Redesigning a minibinder for a bacterial N-acetyltransferase

The surface this binder covers is a patchwork. Aromatic and oily side chains form its middle, acidic residues are scattered around them, and exposed strand edges offer backbone groups for hydrogen bonding. It belongs to [ribosomal protein bS18]-alanine N-acetyltransferase from Bacillota, an enzyme that acetylates the N-terminal alanine of a ribosomal protein. The binder is a 78-residue minibinder with three helices.

Structures and binding effects here are all computed from models; none has been tested in the laboratory.

Target sequence: MLIEALQSEEIETLVQLEHTLMTSPWSKEDFEYELLENPFAHIFVLKKEMEIIGYVDFWVMYEQAQIASIGIKKEEQSQGYGQKLLEFALSYARDAGVNMMSLEVRKSNQKAIALYQKNGFDIQSIRRDYYQDNHEDAYLMTKEMEGKA

Starting design: EIDYEKEFIAALIRVVQTAPPKLVEEAAYRVMELYVELYRRYAEGPDALSVEEFRARAEEIIGHQLKYVDLQIRKGGN

The predicted pose of the binder on its target:
């Protein structure tokens, strides 16, 4: 089990994975922007025996970070891999000096909400009619990162 | 004396003039938090930015936050 930075030649694999996970997946151009044009974005893949089975895209902007996307291959879900990717992003952000991480999540996504709450994220507010596909609300969730105690 | 708040507001106005209103509305919370961060880092002290540098940095941050919201609201999965 290995977490590595996404390489540009692996973008098509992520696009294919997104199509299996999402009703309105990001395009190849969206991932190209994130990898090649966005200086704040960091994209890492989780590999099992050389196969990409998951990814996380998170932004680090000074002392704040945001989870932009996280996905696990359907047949590999519910095995703790989402937790591994989230822990990786939190550790990376902490090492970079981040003191708060935030994210948006569909109100209906109870599994993801539970995962984030287990990791110290709290619901801060509701973004009404947030998602374009079905106008579902989002929770804005935030985690204050530990200071140097 | 540099008025960093005035410069940030000028950057905000310039960037949002061409942005869809929905992206501006959804980004507003995050943009305000980032202003606080940018001010804290660069308004005073050894890392203080010139007015031109501060404005450019503010415009970059605001623009990327609008792109972030665009990516987020189009994300269709769970």
């Amino acid at each position: 089990m290995l977490i590595e930075a996404l390489q540009s030649e692996e973008i098509e694999t992520l696009v294919q994975l997104e199509h299996t996970l999402m009703t309105s997946p990001w395009s190849k151009e969206d991932f190209e922007y994130e990898l090649l044009e966005n200086p704040f974005a960091h994209i890492f893949v989780l590999k099992k025996e050389m196969e990409i089975i998951g990814y996380v895209d998170f932004w680090v902007m000074y002392e704040q970070a945001q989870i932009a996307s996280i996905g696990i291959k359907k047949e590999e879900q519910s095995q703790g891999y989402g937790q591994k990717l989230l822990e990786f992003a939190l550790s990376y952000a902490r090492d970079a000096g981040v003191n708060m991480m935030s994210l948006e999540v569909r109100k209906s996504n109870q599994k993801a909400i539970a995962l984030y709450q287990k990791n110290g994220f709290d619901i801060q507010s509701i973004r009404r009619d947030y998602y374009q596909d079905n106008h579902e609300d989002a929770y804005l969730m935030t985690k204050e990162m530990e200071g140097k105690a | 004396e540099i008025d960093y708040e005035k410069e940030f507001i000028a950057a905000l106005i310039r960037v949002v003039q061409t942005a869809p209103p929905k992206l501006v509305e959804e980004a507003a919370y995050r943009v305000m938090e980032l202003y606080v961060e940018l001010y804290r880092r660069y308004a005073e002290g050894p890392d203080a930015l010139s007015v031109e540098e501060f404005r450019a940095r503010a415009e970059e941050i605001i623009g990327h936050q609008l792109k972030y919201v665009d990516l987020q609201i189009r994300k269709g999965g769970n």

In the starting model, helix 3 of the binder lies along the target's W26, D30, W59, A68 and Y130, while helix 2 covers M61, Y62 and E63. Near the end of helix 3, the binder's R74 and K75 form salt bridges with the target's D30 and E18. This design is the first current lead, and each mutant is compared with the lead of its moment.

What happens when two helix 3 residues change together, as Y68W/I73L? Y68 lies against the target's W59, Q66 and A68, and hydrogen-bonds to E104 and to the backbone of I67. I73 touches Y130 and Q132 and shares a backbone pairing with Q132. The predicted effect is negative, so the current lead stays. W68 keeps the bond to E104 but loses the one to I67's backbone, while L73 keeps its neighbors. The lost hydrogen bond may contribute, though the pair leaves the shares unresolved.

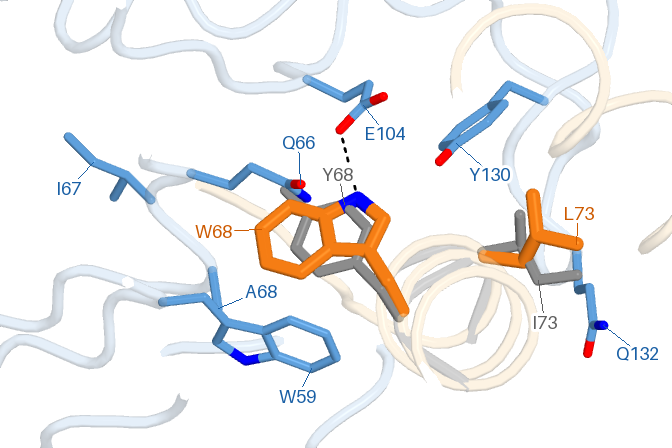
Close-up of Y68W/I73L, with the old side chains gray, the new ones orange and the target's W59, Q66, I67, A68, E104, Y130 and Q132 blue. These views use one predicted model apiece and draw its polar contacts as dashes; the text follows the consensus of the predictions, so the two can differ.

Does a slightly smaller side chain suit the middle of helix 3? I61V tests this alone, where I61 touches the target's M61 and Y62. The modelled interface improves, and I61V becomes the current lead. V61 keeps both contacts and adds F40, while the binder's L34 now also reaches Y62. Valine is one carbon smaller than isoleucine, which probably lets it fit more comfortably among these bulky neighbors.

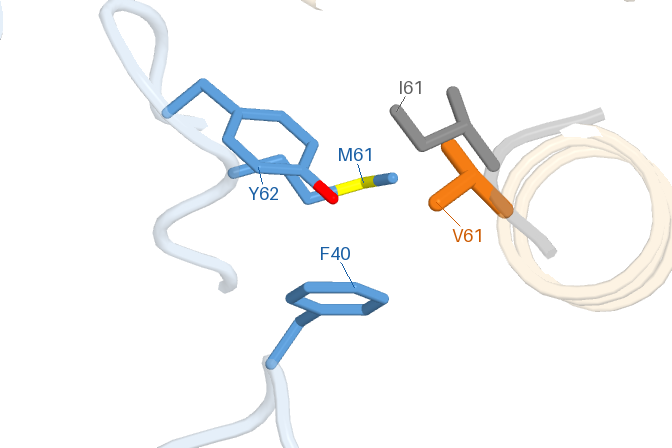
Close-up of I61V beside the target's F40, M61 and Y62.

Can lysine serve in two places at once, as L34K/R74K? L34, on helix 2, rests against the target's M61 and Y62; R74, on helix 3, forms a salt bridge with D30 and a backbone hydrogen bond to S24. Predicted affinity falls sharply, and the mutant is set aside. K74 preserves both of its contacts, but K34 exchanges its oily ones for a hydrogen bond to Q64. Putting a charge where leucine met M61 and Y62 is a plausible cost, though the two replacements are not separated.

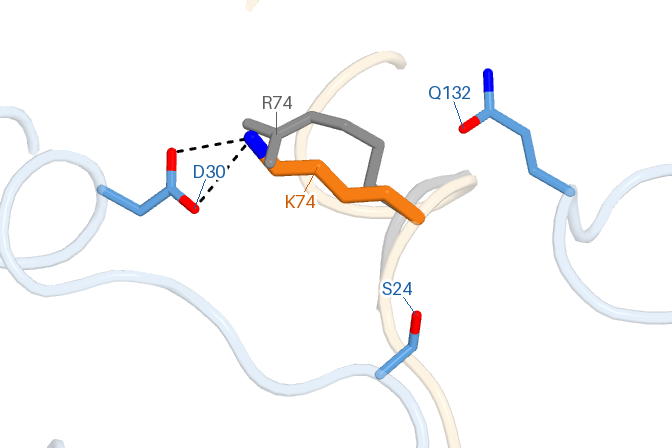
Close-up of R74K beside the target's S24, D30 and Q132.

What if L34 becomes aromatic and I73 shrinks, as L34Y/I73A? The old residues touch the target's M61 and Y62 from helix 2, and Y130 and Q132 from helix 3. This pair is predicted to be strongly deleterious, so the current lead is unchanged. Y34 touches only Q64, and A73 keeps Q132 but no longer reaches Y130. Both positions lose nonpolar contact, which fits the result without showing which matters more.

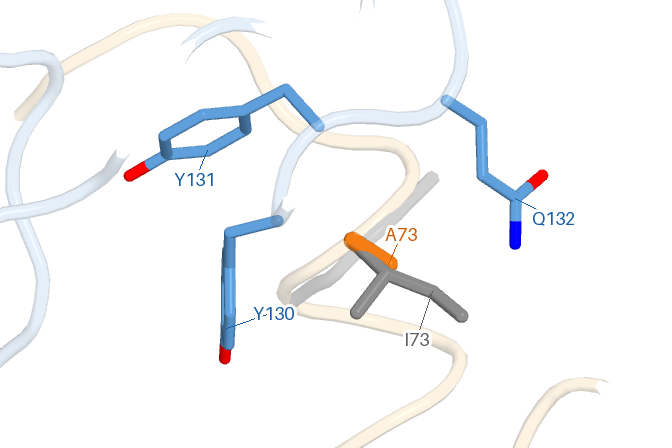
Close-up of I73A beside the target's Y130, Y131 and Q132.

How does helix 2 respond to reversed charges, R30E/R41E? R30 lies against the target's Q64 and hydrogen-bonds to the backbone of M61, while R41 touches Y62. The pair is predicted to impair binding and is not carried forward. E30 gains a salt bridge with R127 but sits close to E104, another acid; E41 still touches Y62. Repulsion between E30 and E104 may offset the new salt bridge, although R41E could also contribute.

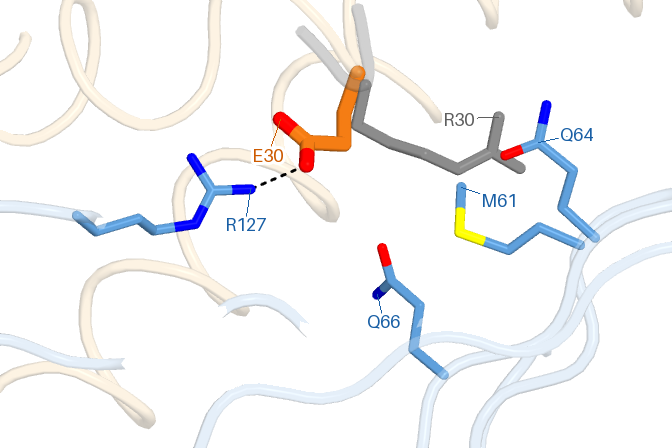
Close-up of R30E beside the target's M61, Q64, Q66 and R127.

Would removing one charge and reshaping another help, as E26Q/K67R? On helix 2, E26 forms a salt bridge with the target's R127 and touches Y130; on helix 3, K67 rests against Y33. The modelled interface deteriorates, and the current lead remains. Q26 hydrogen-bonds to the backbone of R128 instead, and R67 adds a hydrogen bond to Y33. The lost charge pairing at R127 is a reasonable suspect, but this mutant cannot isolate it.

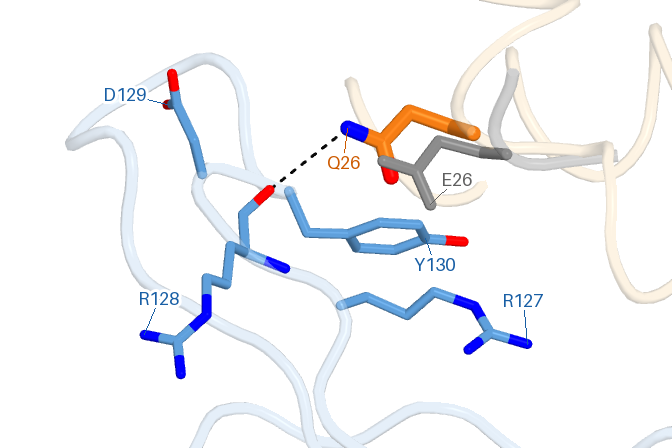
Close-up of E26Q beside the target's R127, R128, D129 and Y130.

What if isoleucine returns at 61 while 73 gains a hydroxyl, as V61I/I73T? V61 touches the target's F40, M61 and Y62, and I73 lies against Y130 and Q132. Predicted affinity drops by a large margin, so neither replacement is kept. I61 loses M61, whereas T73 keeps its neighbors and adds a side-chain hydrogen bond to Q132. That bond evidently does not compensate. The poorer fit of isoleucine at 61 agrees with the earlier single replacement, but the more polar threonine may also cost something.

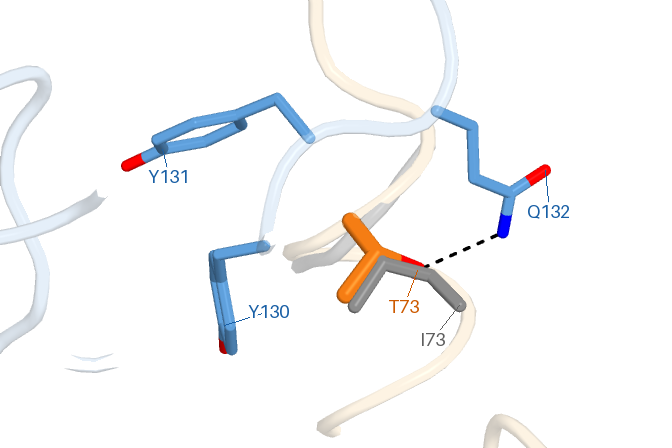
Close-up of I73T beside the target's Y130, Y131 and Q132.

Does the tyrosine near the end of helix 2 matter? Y42N removes a ring that rests against the target's Y62. The replacement is predicted to be neutral, and the current lead stays in place. N42 makes only marginal contact with E63 and N99, while the binder's R30 picks up a salt bridge with E104. The ring's contact with Y62 therefore seems dispensable in this model, perhaps because changes elsewhere balance its loss.

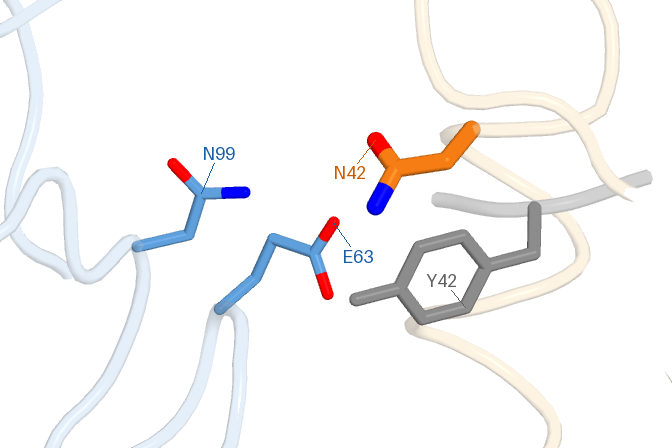
Close-up of Y42N beside the target's E63 and N99, with the old binder laid onto the new pose.

Can helix 1 and the loop before it be brought into play, with D3N/Q17H? Neither D3 nor Q17 has a steady contact with the target. The pair is predicted to improve binding and becomes the current lead. H17 now hydrogen-bonds to S102, makes a backbone hydrogen bond to R127 and lies against L140; N3 only grazes Y62. Nearby, the binder's E5 and K6 also reach Y62. Histidine can be both polar and a flat contact surface, which suits this mixed spot, though N3 may have a share.

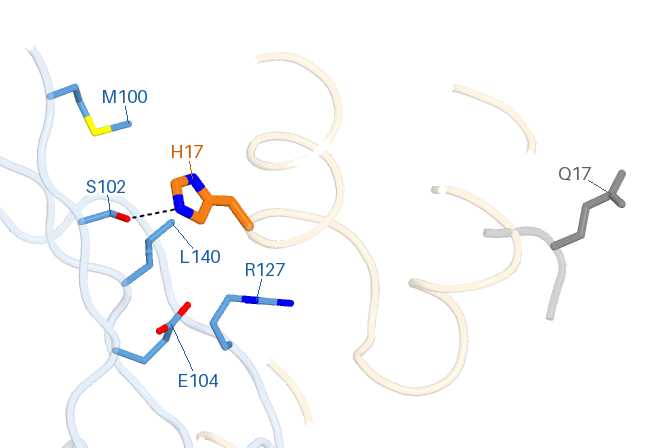
Close-up of Q17H beside the target's M100, S102, E104, R127 and L140, with the old binder laid onto the new pose.

Could both histidines be exchanged for more hydrophobic residues, H17W/H64L? H17 has the contacts just described, and H64, on helix 3, hydrogen-bonds to the target's Y33 while touching P39, F40 and W59. The predicted effect is negative, leaving the lead as it was. W17 has no steady contact with the target. L64 keeps F40 and W59 and gains M61, but loses Y33 and P39. Both positions give up polar contacts, a likely part of the cost.

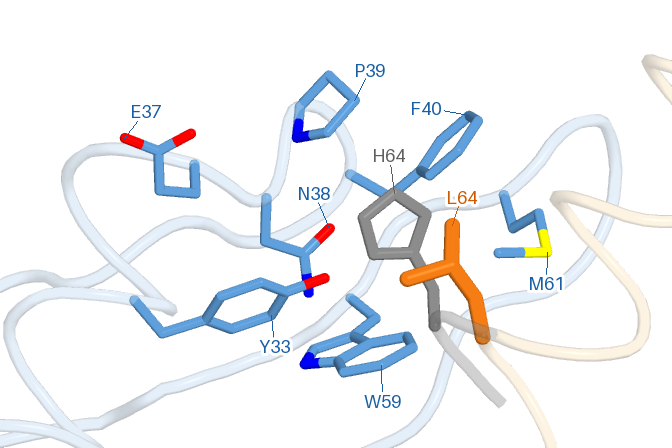
Close-up of H64L beside the target's Y33, E37, N38, P39, F40, W59 and M61.

Does a basic residue suit the acidic side of the site, as in L71K/I73H? L71 lies against the target's W26, D30 and E34, and I73 against Y130 and Q132. Predicted affinity falls heavily, and the mutant is discarded. K71 does form a salt bridge with D30, and H73 keeps its old neighbors, yet the whole binder settles differently and E5 and K6 lose Y62. The new charge pairing may not repay the loss of leucine's oily surface beside W26, though I73H is also present.

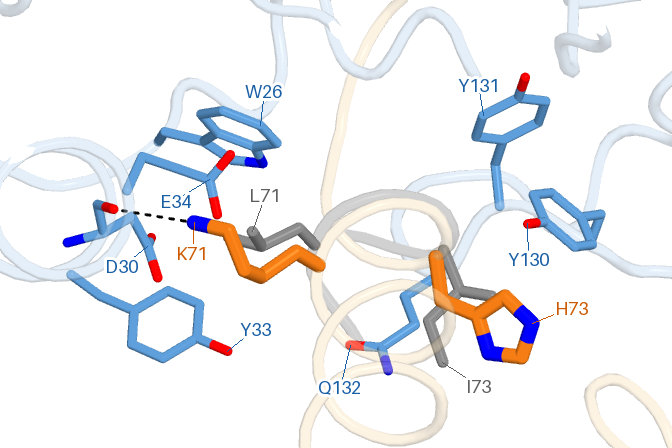
Close-up of L71K/I73H beside the target's W26, D30, Y33, E34, Y130, Y131 and Q132.

How much side chain does 71 need, and can 72 be nonpolar? L71A/Q72M asks both. L71 covers W26, D30 and E34 of the target; Q72 touches A68 and Y130 and hydrogen-bonds to the backbone of A68. The pair is predicted to be highly deleterious, so the lead does not change. A71 reaches only W26, and M72 keeps its two neighbors without the hydrogen bond. Lost bulk and lost polarity both fit the result, and their shares are unknown.

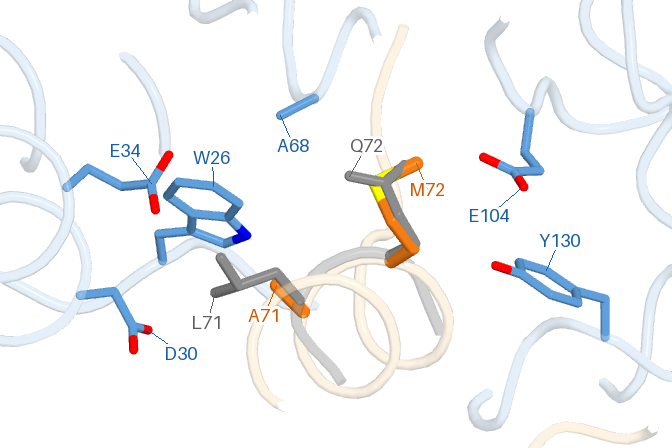
Close-up of Q72M/L71A beside the target's W26, D30, E34, A68, E104 and Y130.

What does a branched residue do at 72 when a charge flips on helix 1, as E5R/Q72I? E5 hydrogen-bonds to the target's Y62 and rests against it, while Q72 has the contacts described above. The modelled interface deteriorates, and the current lead stands. R5 loses the target altogether. I72 adds contact with E104 but gives up the hydrogen bond to A68's backbone, and the binder shifts. Both replacements discard a polar contact, so either could be responsible.

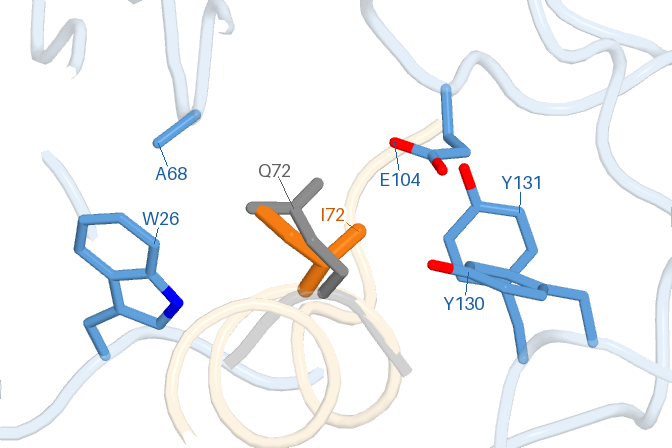
Close-up of Q72I beside the target's W26, A68, E104, Y130 and Y131.

Can proline replace the histidine on helix 1 while a neighbor of 64 is shortened, as H17P/Q65N? H17 contacts the target's S102, R127 and L140, and Q65 hydrogen-bonds to Q66. Binding is predicted to be strongly impaired, and neither replacement advances. P17 has no steady target contact, while N65 keeps its bond to Q66. Proline tends to disrupt helices, so H17P is the likelier source of trouble, but the pair does not prove it.

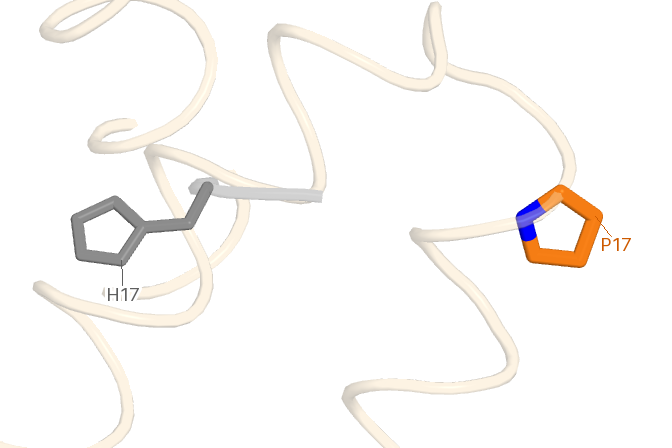
Close-up of H17P, with the old binder laid onto the new pose and no target residue close enough to be drawn.

What do opposite charges do near the target's Y130 and Q132, as L23E/I73R? L23, on helix 2, has no steady target contact; I73 rests against Y130 and Q132. Predicted affinity falls, and the current lead is retained. E23 only brushes Q132. R73 keeps the old contacts and adds a hydrogen bond to the backbone of Y130. A charged side chain may be a poor exchange for isoleucine in this partly aromatic setting, though L23E could also matter.

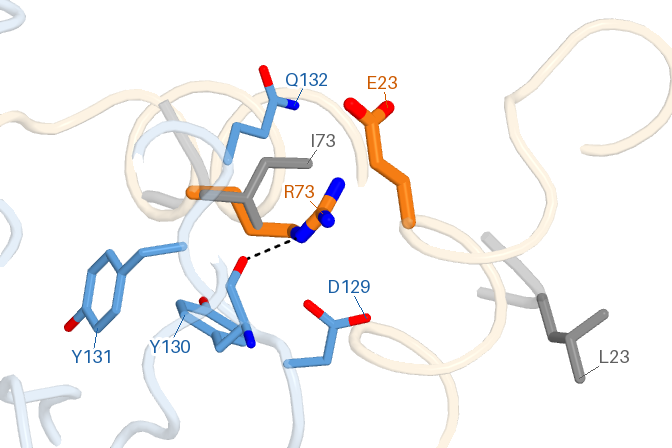
Close-up of I73R/L23E beside the target's D129, Y130, Y131 and Q132.

Would charges at two neighboring contact points work, as Y68E/L71K? Y68 rests against the target's W59, Q66 and A68 and hydrogen-bonds to E104; L71 covers W26, D30 and E34. The predicted effect is strongly negative, and the mutant goes no further. E68 keeps only W59 and comes close to the acidic E34, while K71 forms a salt bridge with E34. The binder also shifts. Losing the aromatic ring and adding an acid beside an acid both fit, but L71K is part of the same change.

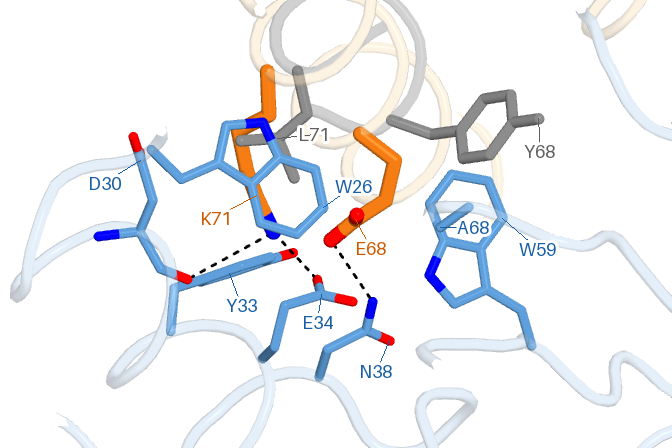
Close-up of Y68E/L71K beside the target's W26, D30, Y33, E34, N38, W59 and A68.

Can 73 lose a single carbon while 22 loses its charge, as K22A/I73V? K22, on helix 2, has no steady target contact in the current lead, and I73 still meets Y130 and Q132. The modelled interface improves, and this mutant becomes the current lead. A22 also stays clear of the target, and V73 keeps every contact of I73. The contacts therefore do not explain the gain, and the credit cannot be divided.

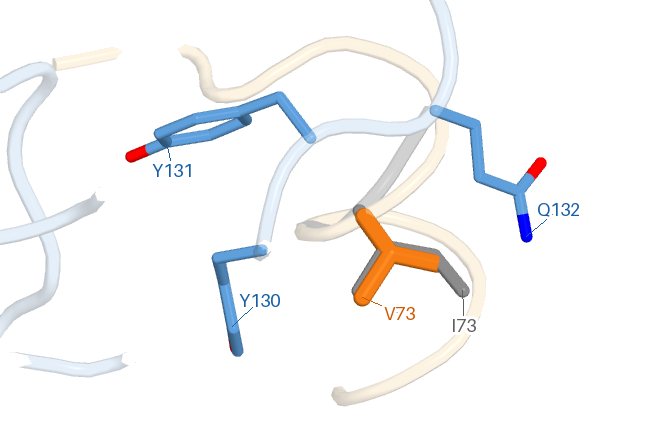
Close-up of I73V beside the target's Y130, Y131 and Q132.

Is there room for more bulk on helix 3, as A58V/V61I? A58 has no steady target contact, and V61 touches the target's F40. Predicted affinity falls steeply, so the lead holds. V58 still touches nothing on the target, I61 only skims F40 and Y62, and the binder moves, with E5 and K6 losing Y62. Crowding from the added bulk is a plausible cause, with the contribution of each replacement unresolved.

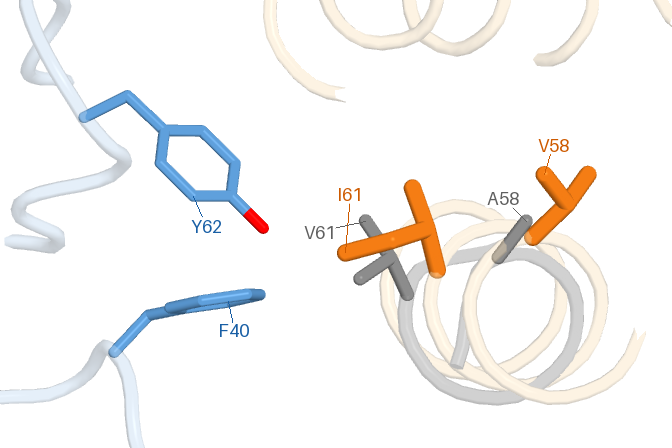
Close-up of V61I/A58V beside the target's F40 and Y62.

Do conservative changes away from the target matter, as Y4F/D70E? Y4, on helix 1, and D70, on helix 3, have no steady target contact. The pair is predicted to be markedly deleterious and is not adopted. F4 and E70 do not touch the target either, though E5 and K6 lose Y62. The direct contacts of the two replaced residues offer no explanation.

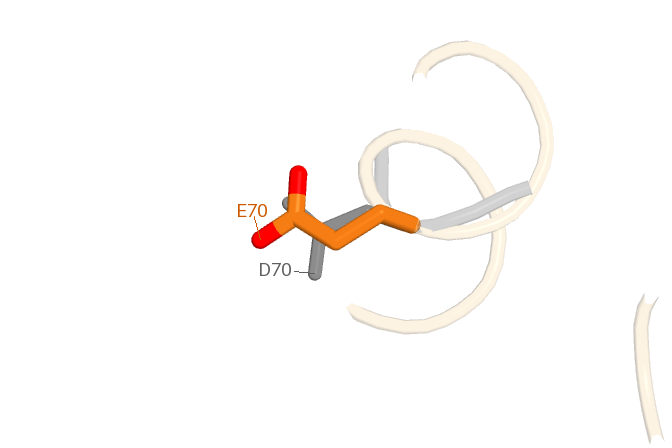
Close-up of D70E, with no target residue close enough to be drawn.

The best design overall is therefore the K22A/I73V mutant, which also carries I61V and D3N/Q17H. Its predicted binding is far better than that of the starting design.

Final design: EINYEKEFIAALIRVVHTAPPALVEEAAYRVMELYVELYRRYAEGPDALSVEEFRARAEEVIGHQLKYVDLQVRKGGN

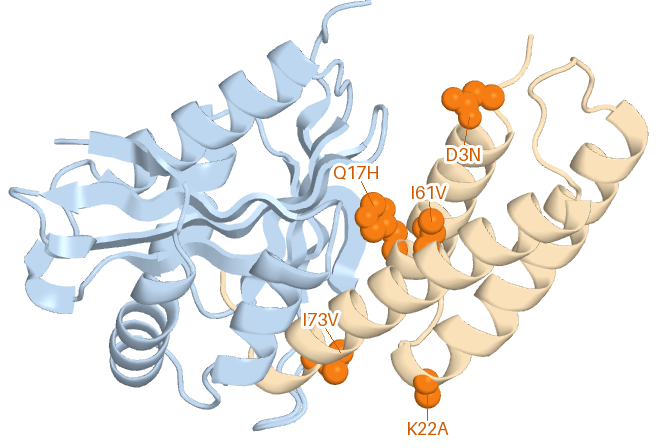
The whole final complex, with the target pale blue, the binder pale orange and the side chains that differ from the start shown as orange spheres.

What does this target want from a binder? In the final model, helices 1 and 3 carry most of the interface. At 61, beside F40, the predictions favor valine over isoleucine, the clearest lesson because I61V was tried alone. At 73, facing Y130 and Q132, they favor a compact branched residue: valine appears in an improved pair, while leucine, alanine, threonine, histidine and arginine all appear in weaker ones.

At 71, leucine's oily bulk is favored beside W26, D30 and E34; lysine and alanine fare much worse, always in pairs. At 68, tyrosine combines a ring for W59 with a hydrogen bond to E104, and neither tryptophan nor glutamate matches it in the pairs tried. Glutamine at 72 and histidine at 64 supply both polar and packing contacts, and their nonpolar substitutes appear only in weaker pairs. Histidine at 17 is favored near S102 and L140, with tryptophan and proline both losing that contact.

Basic residues at 67, 74 and 75 pair with the acidic D30 and E18, a sensible match of charge, though no trial isolates their value. The predictions advise against extra bulk at 61, a charge in place of leucine at 71, and an acid at 68 near E34. They also warn that residues away from the interface are not automatically free to change.